# Tuning a minibinder against a YraN family protein

The target is a YraN family protein from Coriobacteriia.

Target sequence: MADDLKTGDRMARAAMTTEPMAKKIAERYLASRGYEILARDWRCGGESVDIVAKDGDVAVLVDVAAGGGELGGEFAEVEAAADRLVRAAELFCDRFDIERGACRIDCLRFRLRDRDHATIRHYIGAGGVEPAC

Starting binder: QKEEIKEINGKKVIEIHFNLIKMFLRDMKQQSKDPKEREKLVKEFLGLSDKEFKKLKSKYGYKEIFREYLKKVLGEEYFEKNQ

The two are predicted to dock like this:
């Protein structure tokens, strides 16, 4: 039977691939867009969020990962990721007395294009805690 | 860098292409005016010891260090070029 060592190695690699450099690049991108970084690796009630930022008066929970290649396939992965963050966003809003309409979930996906160039795709409002209005 | 705004299923997507090395160097210069402190920030950003950084720098040159380390840390399947 193929053993659990292979599975453990892949999970360890996956954890490393979302790591500090990707988040630092994401933070620099968000700052360049005028966002204020509020927290990194925010955790509450067993939930975890890569970056919490502020876009004007709106709190933004941001999920950061490598892109999935083509735009269409990546979007499906982004929707699933955003769904996983809904509970984290609800806990965040409750914890800090933030109205649901003042909180948003965004996803950042990036990939290397060549030796020193990259593409970031920023999915604004990829998931909702409440109706977008 | 140049940006494009796209829509997929009614949701806004911003796509930006940028030079990682230029962005990184500009960011380090904004954080510190002291070259020694900037080198420390670069090593910290890359997660490298002094020994590792010196070895990679002598072997690959400054620009290649960033790319090779990015591949190692982030995984090629997550950050591969479109080829």
């Amino acid at each position: 039977m193929a053993d659990d060592l292979k599975t453990g190695d892949r999970m360890a690699r996956a954890a490393m691939t979302t790591e500090p450099m990707a988040k630092k690049i994401a933070e620099r991108y968000l700052a360049s867009r005028g966002y204020e970084i509020l927290a990194r690796d925010w955790r509450c009630g067993g939930e975890s969020v890569d970056i919490v930022a502020k876009d004007g008066d709106v709190a933004v929970l941001v999920d950061v990962a490598a892109g999935g290649g083509e735009l269409g396939g990546e979007f499906a992965e982004v929707e699933a990721a955003a769904d996983r963050l809904v509970r984290a966003a609800e806990l965040f809003c409750d914890r800090f007395d933030i109205e649901r309409g003042a909180c948003r979930i965004d996803c950042l996906r990036f990939r290397l294009r060549d030796r020193d160039h990259a593409t970031i795709r920023h999915y604004i409002g990829a998931g909702g805690v409440e109706p977008a209005c | 860098q140049k940006e494009e705004i796209k829509e997929i299923n009614g949701k806004k997507v911003i796509e930006i292409h940028f030079n990682l090395i230029k962005m990184f160097l500009r960011d380090m210069k904004q954080q510190s005016k002291d070259p020694k402190e900037r080198e420390k920030l670069v090593k910290e950003f890359l997660g490298l010891s002094d020994k590792e950084f010196k070895k990679l720098k002598s072997k690959y040159g400054y620009k290649e260090i960033f790319r090779e380390y990015l591949k190692k840390v982030l995984g090629e399947e997550y950050f591969e070029k479109n080829q």

All structures here are computed, and whether a mutation helps or hurts binding is a prediction that no experiment has checked.

## The paired strands and neighboring helices

Q: What happens when the binder takes Phe18 to Tyr, Asp27 to Tyr and Glu44 to Asp? Phe18, on its second strand, rests against target Ile25, Ala118 and Ile120. Asp27 forms a salt bridge with target Arg28, while Glu44 has no lasting contact.

A: The variant is predicted to bind about as well as the parent, the best design so far, which stays. Its placement on the target is uncertain, so contacts cannot explain the tie.

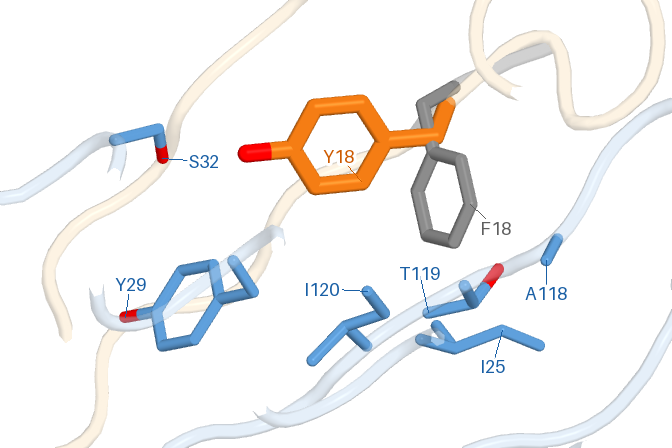
Phe18 to Tyr near target Ile25, Ala118 and Ile120, with the old side chain gray, the new one orange and target residues blue. Only one of the repeated predictions is pictured each time, with dashes for its possible hydrogen bonds; the text follows the consensus of the predictions, so the two can differ.

Q: How do Glu15 to Gln, Leu46 to Ile and Tyr78 to Gln fare? The binder's Glu15 pairs with target Arg121 and touches Thr119, Leu46 grazes target Met21, and loop residue Tyr78 meets target Ala66.

A: They draw level in silico and are dropped. The binder shifts, Ile46 loses contact and Gln78 only brushes target Pro20. Gln15 hydrogen-bonds to Arg121, perhaps standing in for the salt bridge.

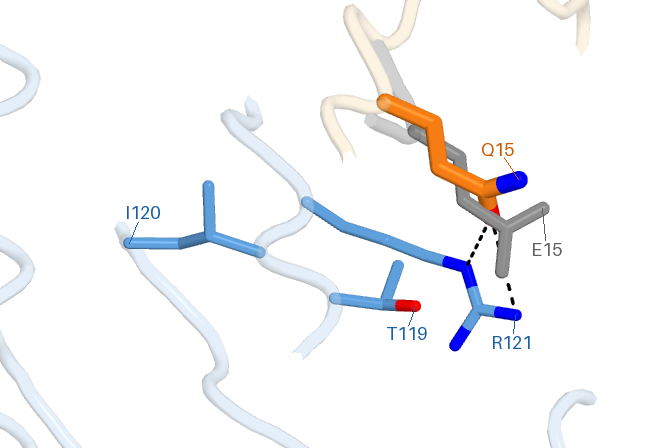
Glu15 to Gln with target Thr119, Ile120 and Arg121.

Q: What about Leu20 to Phe, Leu74 to Phe and Tyr78 to Leu? On the binder's first helix, Leu20 touches target Ile25 and Ala118. Leu74, on the fourth, touches target Phe110, and Tyr78 target Ala66.

A: Predicted binding holds steady, as does the parent. All three replacements reach target Leu112, and Phe20 keeps a backbone hydrogen bond to target Asp116. This patch seems to accept various hydrophobic shapes.

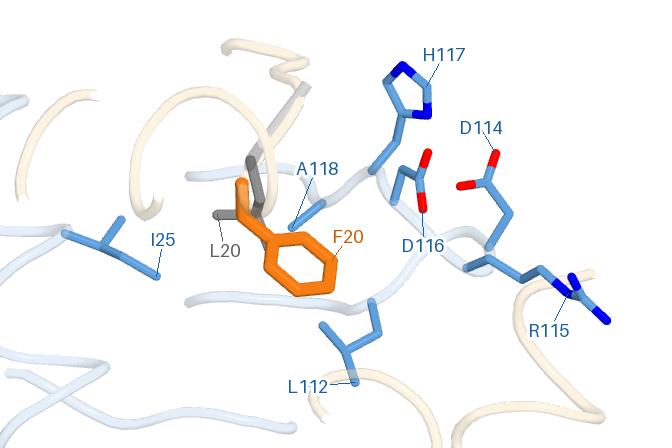
Leu20 to Phe near target Ile25, Leu112, Asp116 and Ala118.

Q: What does Phe45 to Glu do on the binder's second helix, where the ring lies against target Met21 and Lys24?

A: The prediction hardly moves, and the parent stays. Glu45 just skims Lys24, suggesting that the ring's packing contributes little.

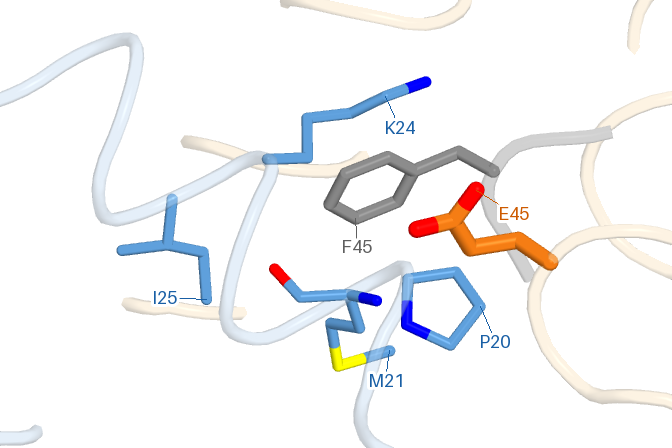
Phe45 to Glu beside target Met21 and Lys24.

Q: Next come Asn19 to Phe, Lys63 to Glu and Leu70 to Gly. What follows, given that the binder's Asn19 hydrogen-bonds to target Asp116 and His117, Lys63 has no regular partner, and Leu70 touches target Met21?

A: The variant underperforms in silico and is discarded, with no reliable placement. Phenylalanine cannot replace asparagine's hydrogen bonds, and glycine tends to loosen helices, but the cause is not isolated.

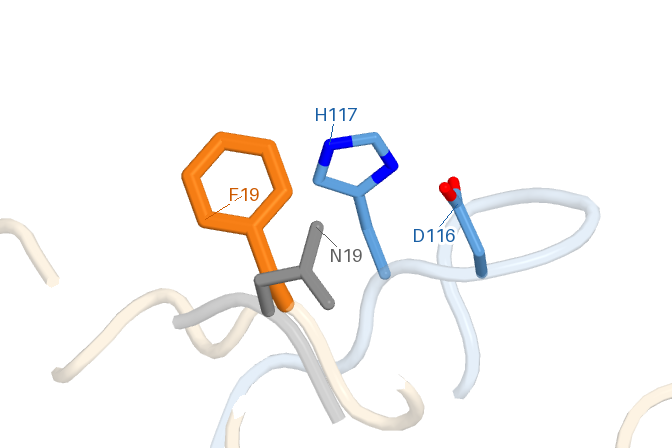
Asn19 to Phe with target Asp116 and His117.

Q: How does the binder handle Lys12 to Ile, Phe18 to Leu and Met23 to Lys? Lys12 pairs its backbone with target Ile124, Phe18 covers target Ile25, Ala118 and Ile120, and Met23 also meets Ile25.

A: It is expected to be a weaker binder, so the parent stands. The modelled complex is unreliable. Poorer hydrophobic cover of Ile25 is one possible cause.

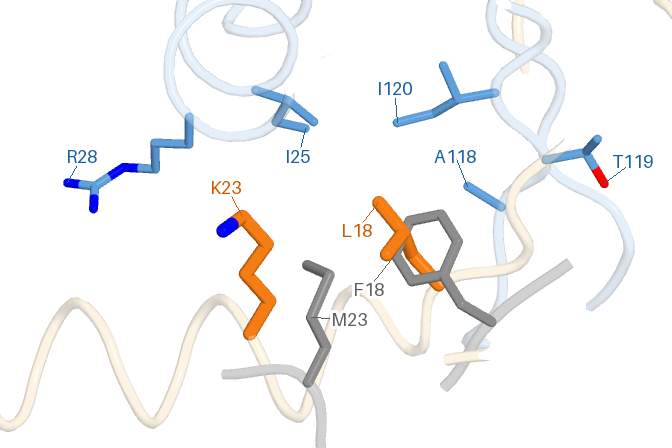
Phe18 to Leu and Met23 to Lys near target Ile25, Arg28 and Ile120.

Q: And Ile14 to Asn, Ile16 to Phe and Gly75 to Ser? The binder's two isoleucines pair their backbones with target His122 and Ile120 while leaning on target Ile124, Tyr29 and Arg33. Gly75 sits in a loop without a stable contact.

A: This set comes out behind in the prediction and is rejected. No trustworthy arrangement emerges. Asparagine is polar and a poor strand former, and phenylalanine is bulky, so either might upset the pairing.

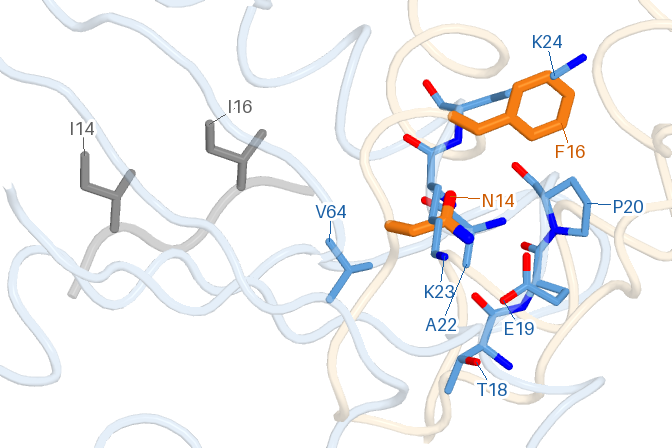
Ile16 to Phe and Ile14 to Asn, laid onto the parent's pose, with target residues including Thr18, Ala22 and Val64.

## Around the rim

Q: What comes of Tyr69 to Phe and Tyr78 to Trp, where the binder's tyrosines touch target Met21 and Ala66, respectively?

A: The result is a computed tie, and neither is kept. Phe69 lets go of the target, while Trp78 settles against target Arg111 and Leu112. The loop may simply be trading one resting place for another.

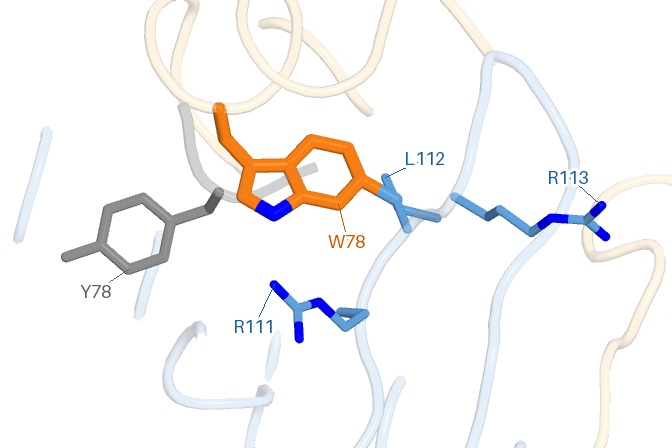
Tyr78 to Trp near target Arg111, Leu112 and Arg113, with the parent laid onto the new pose.

Q: What does Glu64 to Gln do, given the salt bridge between this fourth-helix residue of the binder and target Arg115?

A: Expected binding is much the same, leaving the parent in place. The bridge disappears and the binder shifts. Water often competes well for surface charges, which could make this pair dispensable.

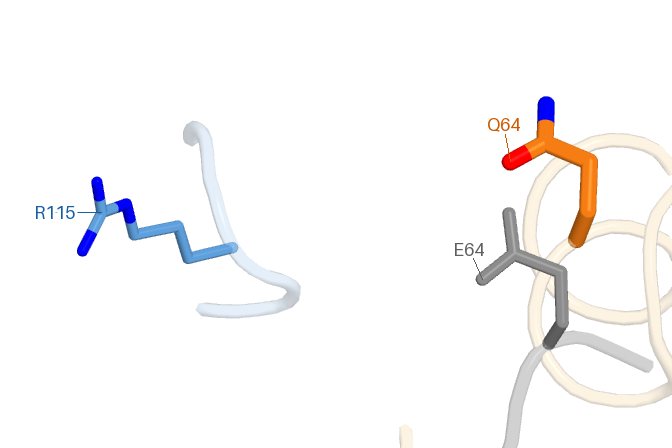
Glu64 to Gln with target Arg115.

Q: How about Glu3 to Gln on the binder's first strand, where Glu3 pairs with target Arg33?

A: It neither gains nor loses in the prediction and is not adopted. Gln3 hydrogen-bonds to Arg33, so a neutral polar partner appears sufficient.

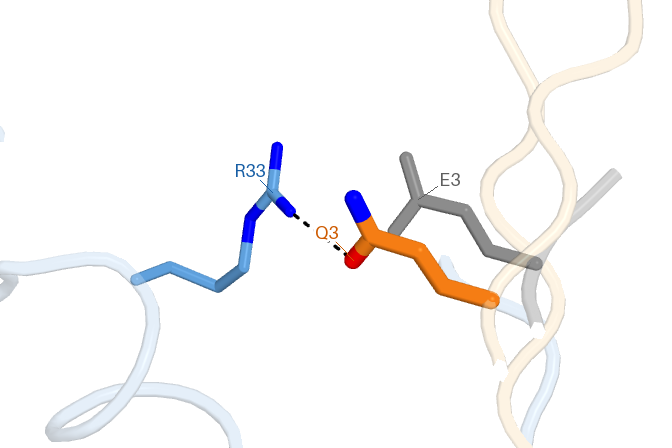
Glu3 to Gln with target Arg33.

Q: On the same binder strand, Ile8 touches target Leu71 and Phe75. What does Ile8 to Phe bring?

A: It comes out ahead in the prediction and becomes the parent. Phe8 keeps both neighbors and adds target Gly72. Glycine has no side chain, which probably leaves room for a flat ring to lie against this helix. Elsewhere, binder Leu20 reaches target Leu112 and binder Glu77 reaches target Ala66.

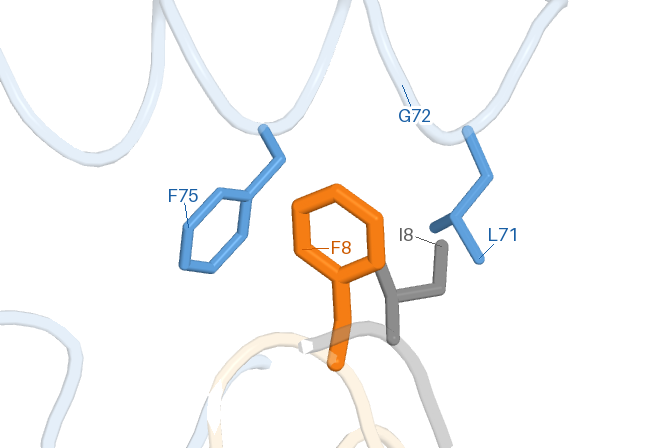
Ile8 to Phe with target Leu71, Gly72 and Phe75.

## The central strand and the patch around target Leu112

Q: What is the effect of Ile14 to Leu, where the binder pairs with the backbone of target His122 and touches target Ile124?

A: The two designs are on a par in silico, so Ile14 remains. Leucine preserves both interactions, probably because it is similarly sized and hydrophobic, although binder Lys12 loses its backbone bond to Ile124.

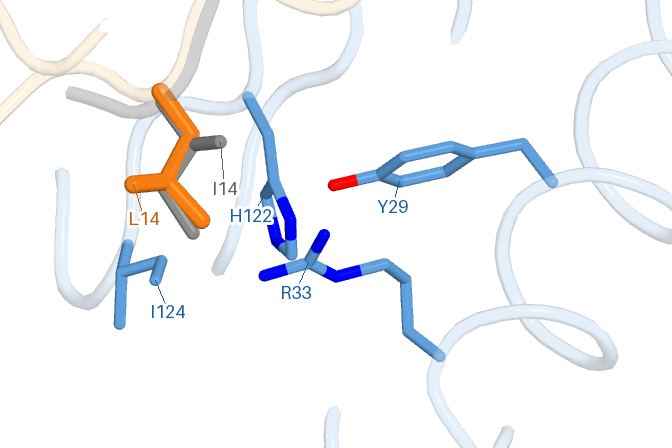
Ile14 to Leu near target Arg33, His122 and Ile124.

Q: The binder's Leu74 now lies against target Met21 and Ala22. How does Leu74 to Trp compare?

A: It is predicted to bind similarly and is set aside. Trp74 reaches target Thr18, Phe110 and Leu112, but binder Glu77 and Tyr78 give up some packing. The gains and losses may cancel.

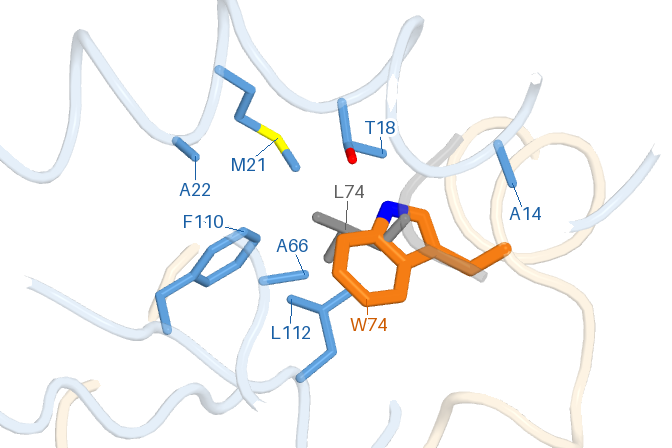
Leu74 to Trp among target Thr18, Met21, Phe110 and Leu112.

Q: What happens with Leu20 to Gln and Tyr78 to Lys? The binder's Leu20 touches target Ile25 and Leu112. Tyr78 now nestles among target Ala22, Ala65, Ala66 and Phe110.

A: The pair is predicted to bind worse and is dropped, with its position on the target unresolved. Both put polar groups into hydrophobic surroundings. Leu20 may matter more, since Gln78 was tolerated, but that was in a different parent.

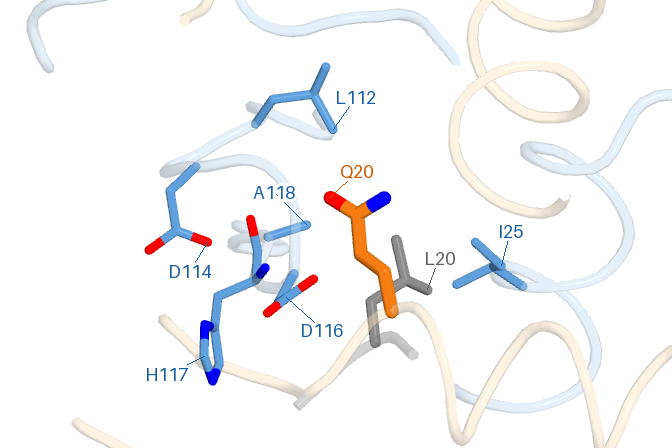
Leu20 to Gln near target Ile25, Leu112 and Asp116.

Q: What about Phe18 to Lys alone, where the binder's ring touches target Ala118 and Ile120?

A: The computed outcome is a draw, and the parent is unchanged. Lys18 retains the backbone bond to Ala118 and still meets Ile120, presumably through its carbon chain. A ring seems optional here.

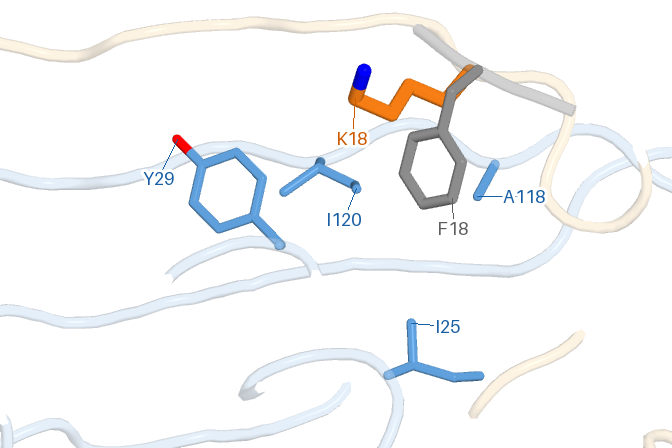
Phe18 to Lys near target Ala118 and Ile120.

## Helix contacts and the pairing with target Arg121

Q: How do Phe24 to Met and Arg67 to Tyr fare? The binder's Phe24 touches target Met21, and its Arg67 lies against target Arg115.

A: Together they outperform the parent in silico and are carried forward. Met24 has no persistent contact in this model, while Tyr67 stays against Arg115. Binder Lys63 gains a salt bridge with target Asp116. Replacing a like charge with a ring that can stack on arginine plausibly helps, though neither mutation is tested alone.

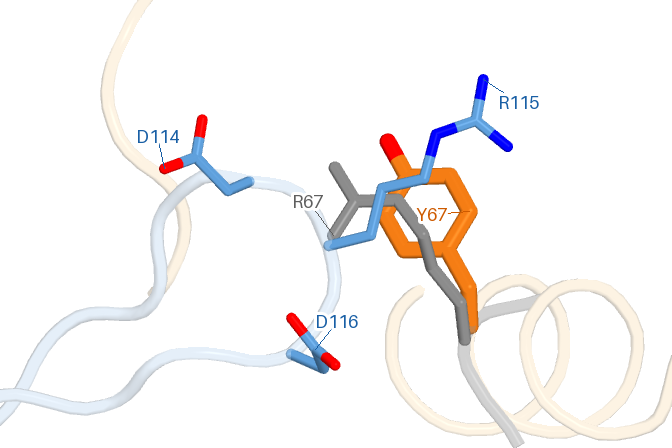
Arg67 to Tyr with target Asp114, Arg115 and Asp116.

Q: What follows from Ile14 to Leu with Glu15 to Val? The binder's Ile14 touches target Arg33 and Ile124, and Glu15 touches target Thr119 and pairs with Arg121.

A: The variant comes out behind in the prediction and is not kept. Leu14 loses Arg33, and Val15 touches only Arg121, without a polar bond. Since Leu14 alone was neutral in an earlier parent, valine is the likelier cause.

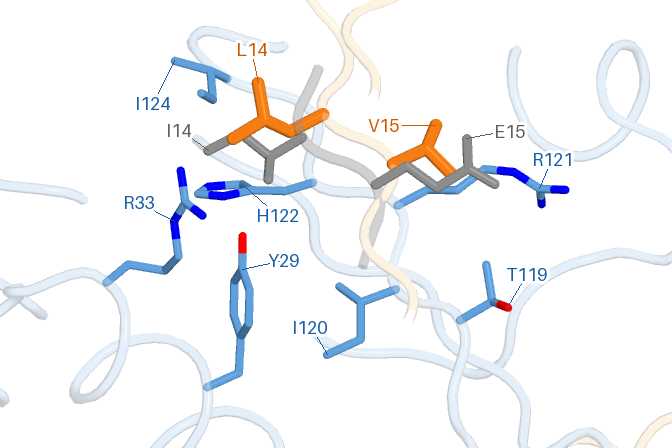
Ile14 to Leu and Glu15 to Val near target Arg33, Arg121 and Ile124.

Q: What do Ile5 to Val, Arg38 to Phe and Phe45 to Leu do? Of these binder residues, on the first strand and second helix, only Phe45 regularly touches the target, at Met21.

A: The variant is expected to be a much stronger binder and becomes the parent. None of the new side chains holds a target contact, so direct packing does not explain the gain. Binder Ile21 adds a backbone bond to target Asp116 and binder Asn19 meets target His117, while binder Glu64 loses its salt bridge. The binder's own fold may have settled differently.

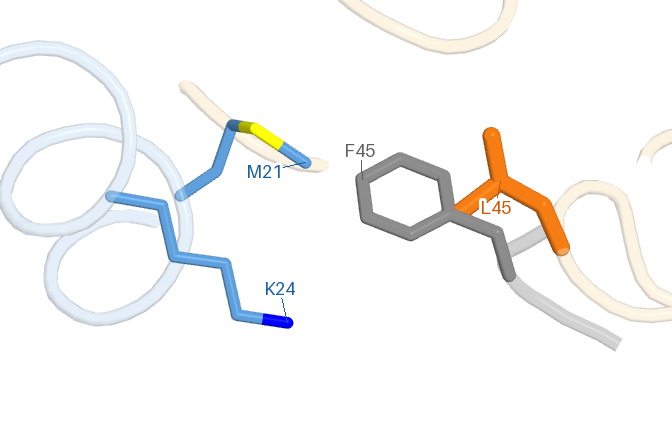
Phe45 to Leu near target Met21 and Lys24.

Q: How about Ile14 to Leu, Glu15 to Asp and Val73 to Asn? The binder's Ile14 meets target Arg33 and Ile124, Glu15 meets target Thr119 and Arg121, and Val73 target Met21.

A: This combination underperforms in silico, and the parent stays. Leu14 again loses Arg33. Asp15 keeps the salt bridge but no longer packs against Thr119 or Arg121, and Asn73 sets a polar group against Met21. Any of these could contribute.

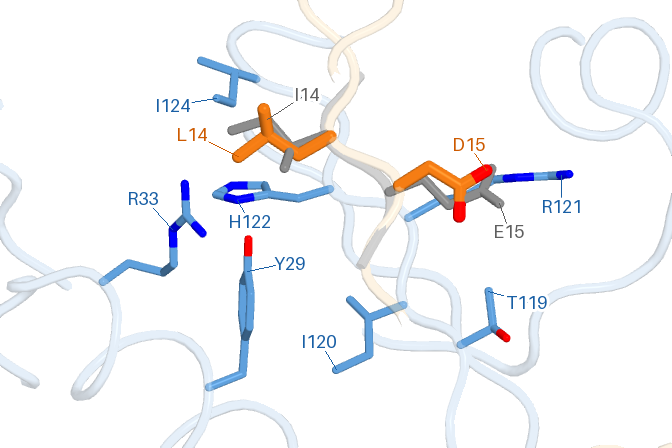
Ile14 to Leu and Glu15 to Asp near target Arg33, Thr119 and Arg121.

## What this target wants

The best design carries Ile5 to Val, Ile8 to Phe, Phe24 to Met, Arg38 to Phe, Phe45 to Leu and Arg67 to Tyr. It is predicted to bind far better than the start, with a confidently modelled interface.

Best design: QKEEVKEFNGKKVIEIHFNLIKMMLRDMKQQSKDPKEFEKLVKELLGLSDKEFKKLKSKYGYKEIFYEYLKKVLGEEYFEKNQ

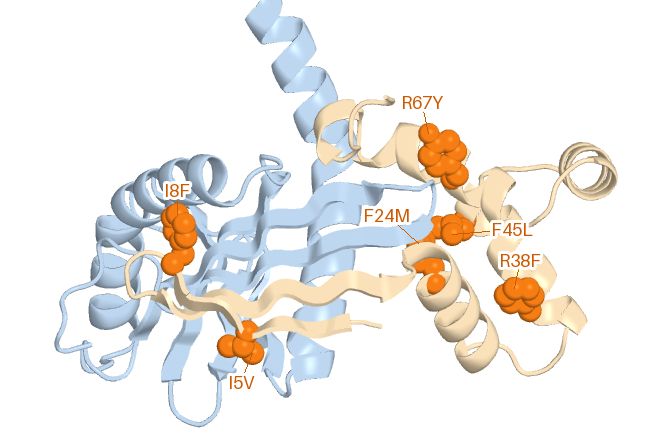
The final complex, with the target pale blue, the binder pale orange and mutated side chains as orange spheres.

The predictions favor a binder whose residues 12 to 21 pair their backbone with the target's stretch from Asp116 to Ile124. Along that segment, the best design has aliphatic side chains at 14 and 16 and a hydrogen-bonding Asn19. Position 15 seems to suit a long polar side chain, Glu or Gln, facing target Arg121.

Around the strand, the models favor an aromatic ring at binder position 8 against target Leu71, Gly72 and Phe75, the only gain traced to a single mutation. They also support hydrophobic residues at binder positions 20, 70, 73, 74 and 78, covering the surface around target Met21, Ile25 and Leu112. Tyr67 beside target Arg115 and the Val5, Phe38 and Leu45 set look worth keeping, though their individual shares are unknown.

The binder's charges at 3 and 64 and its ring at 18 appear negotiable. The things to avoid, judging from combined mutations, are short side chains at 15, disruption of the paired strand, and polar residues or glycine in the hydrophobic patch.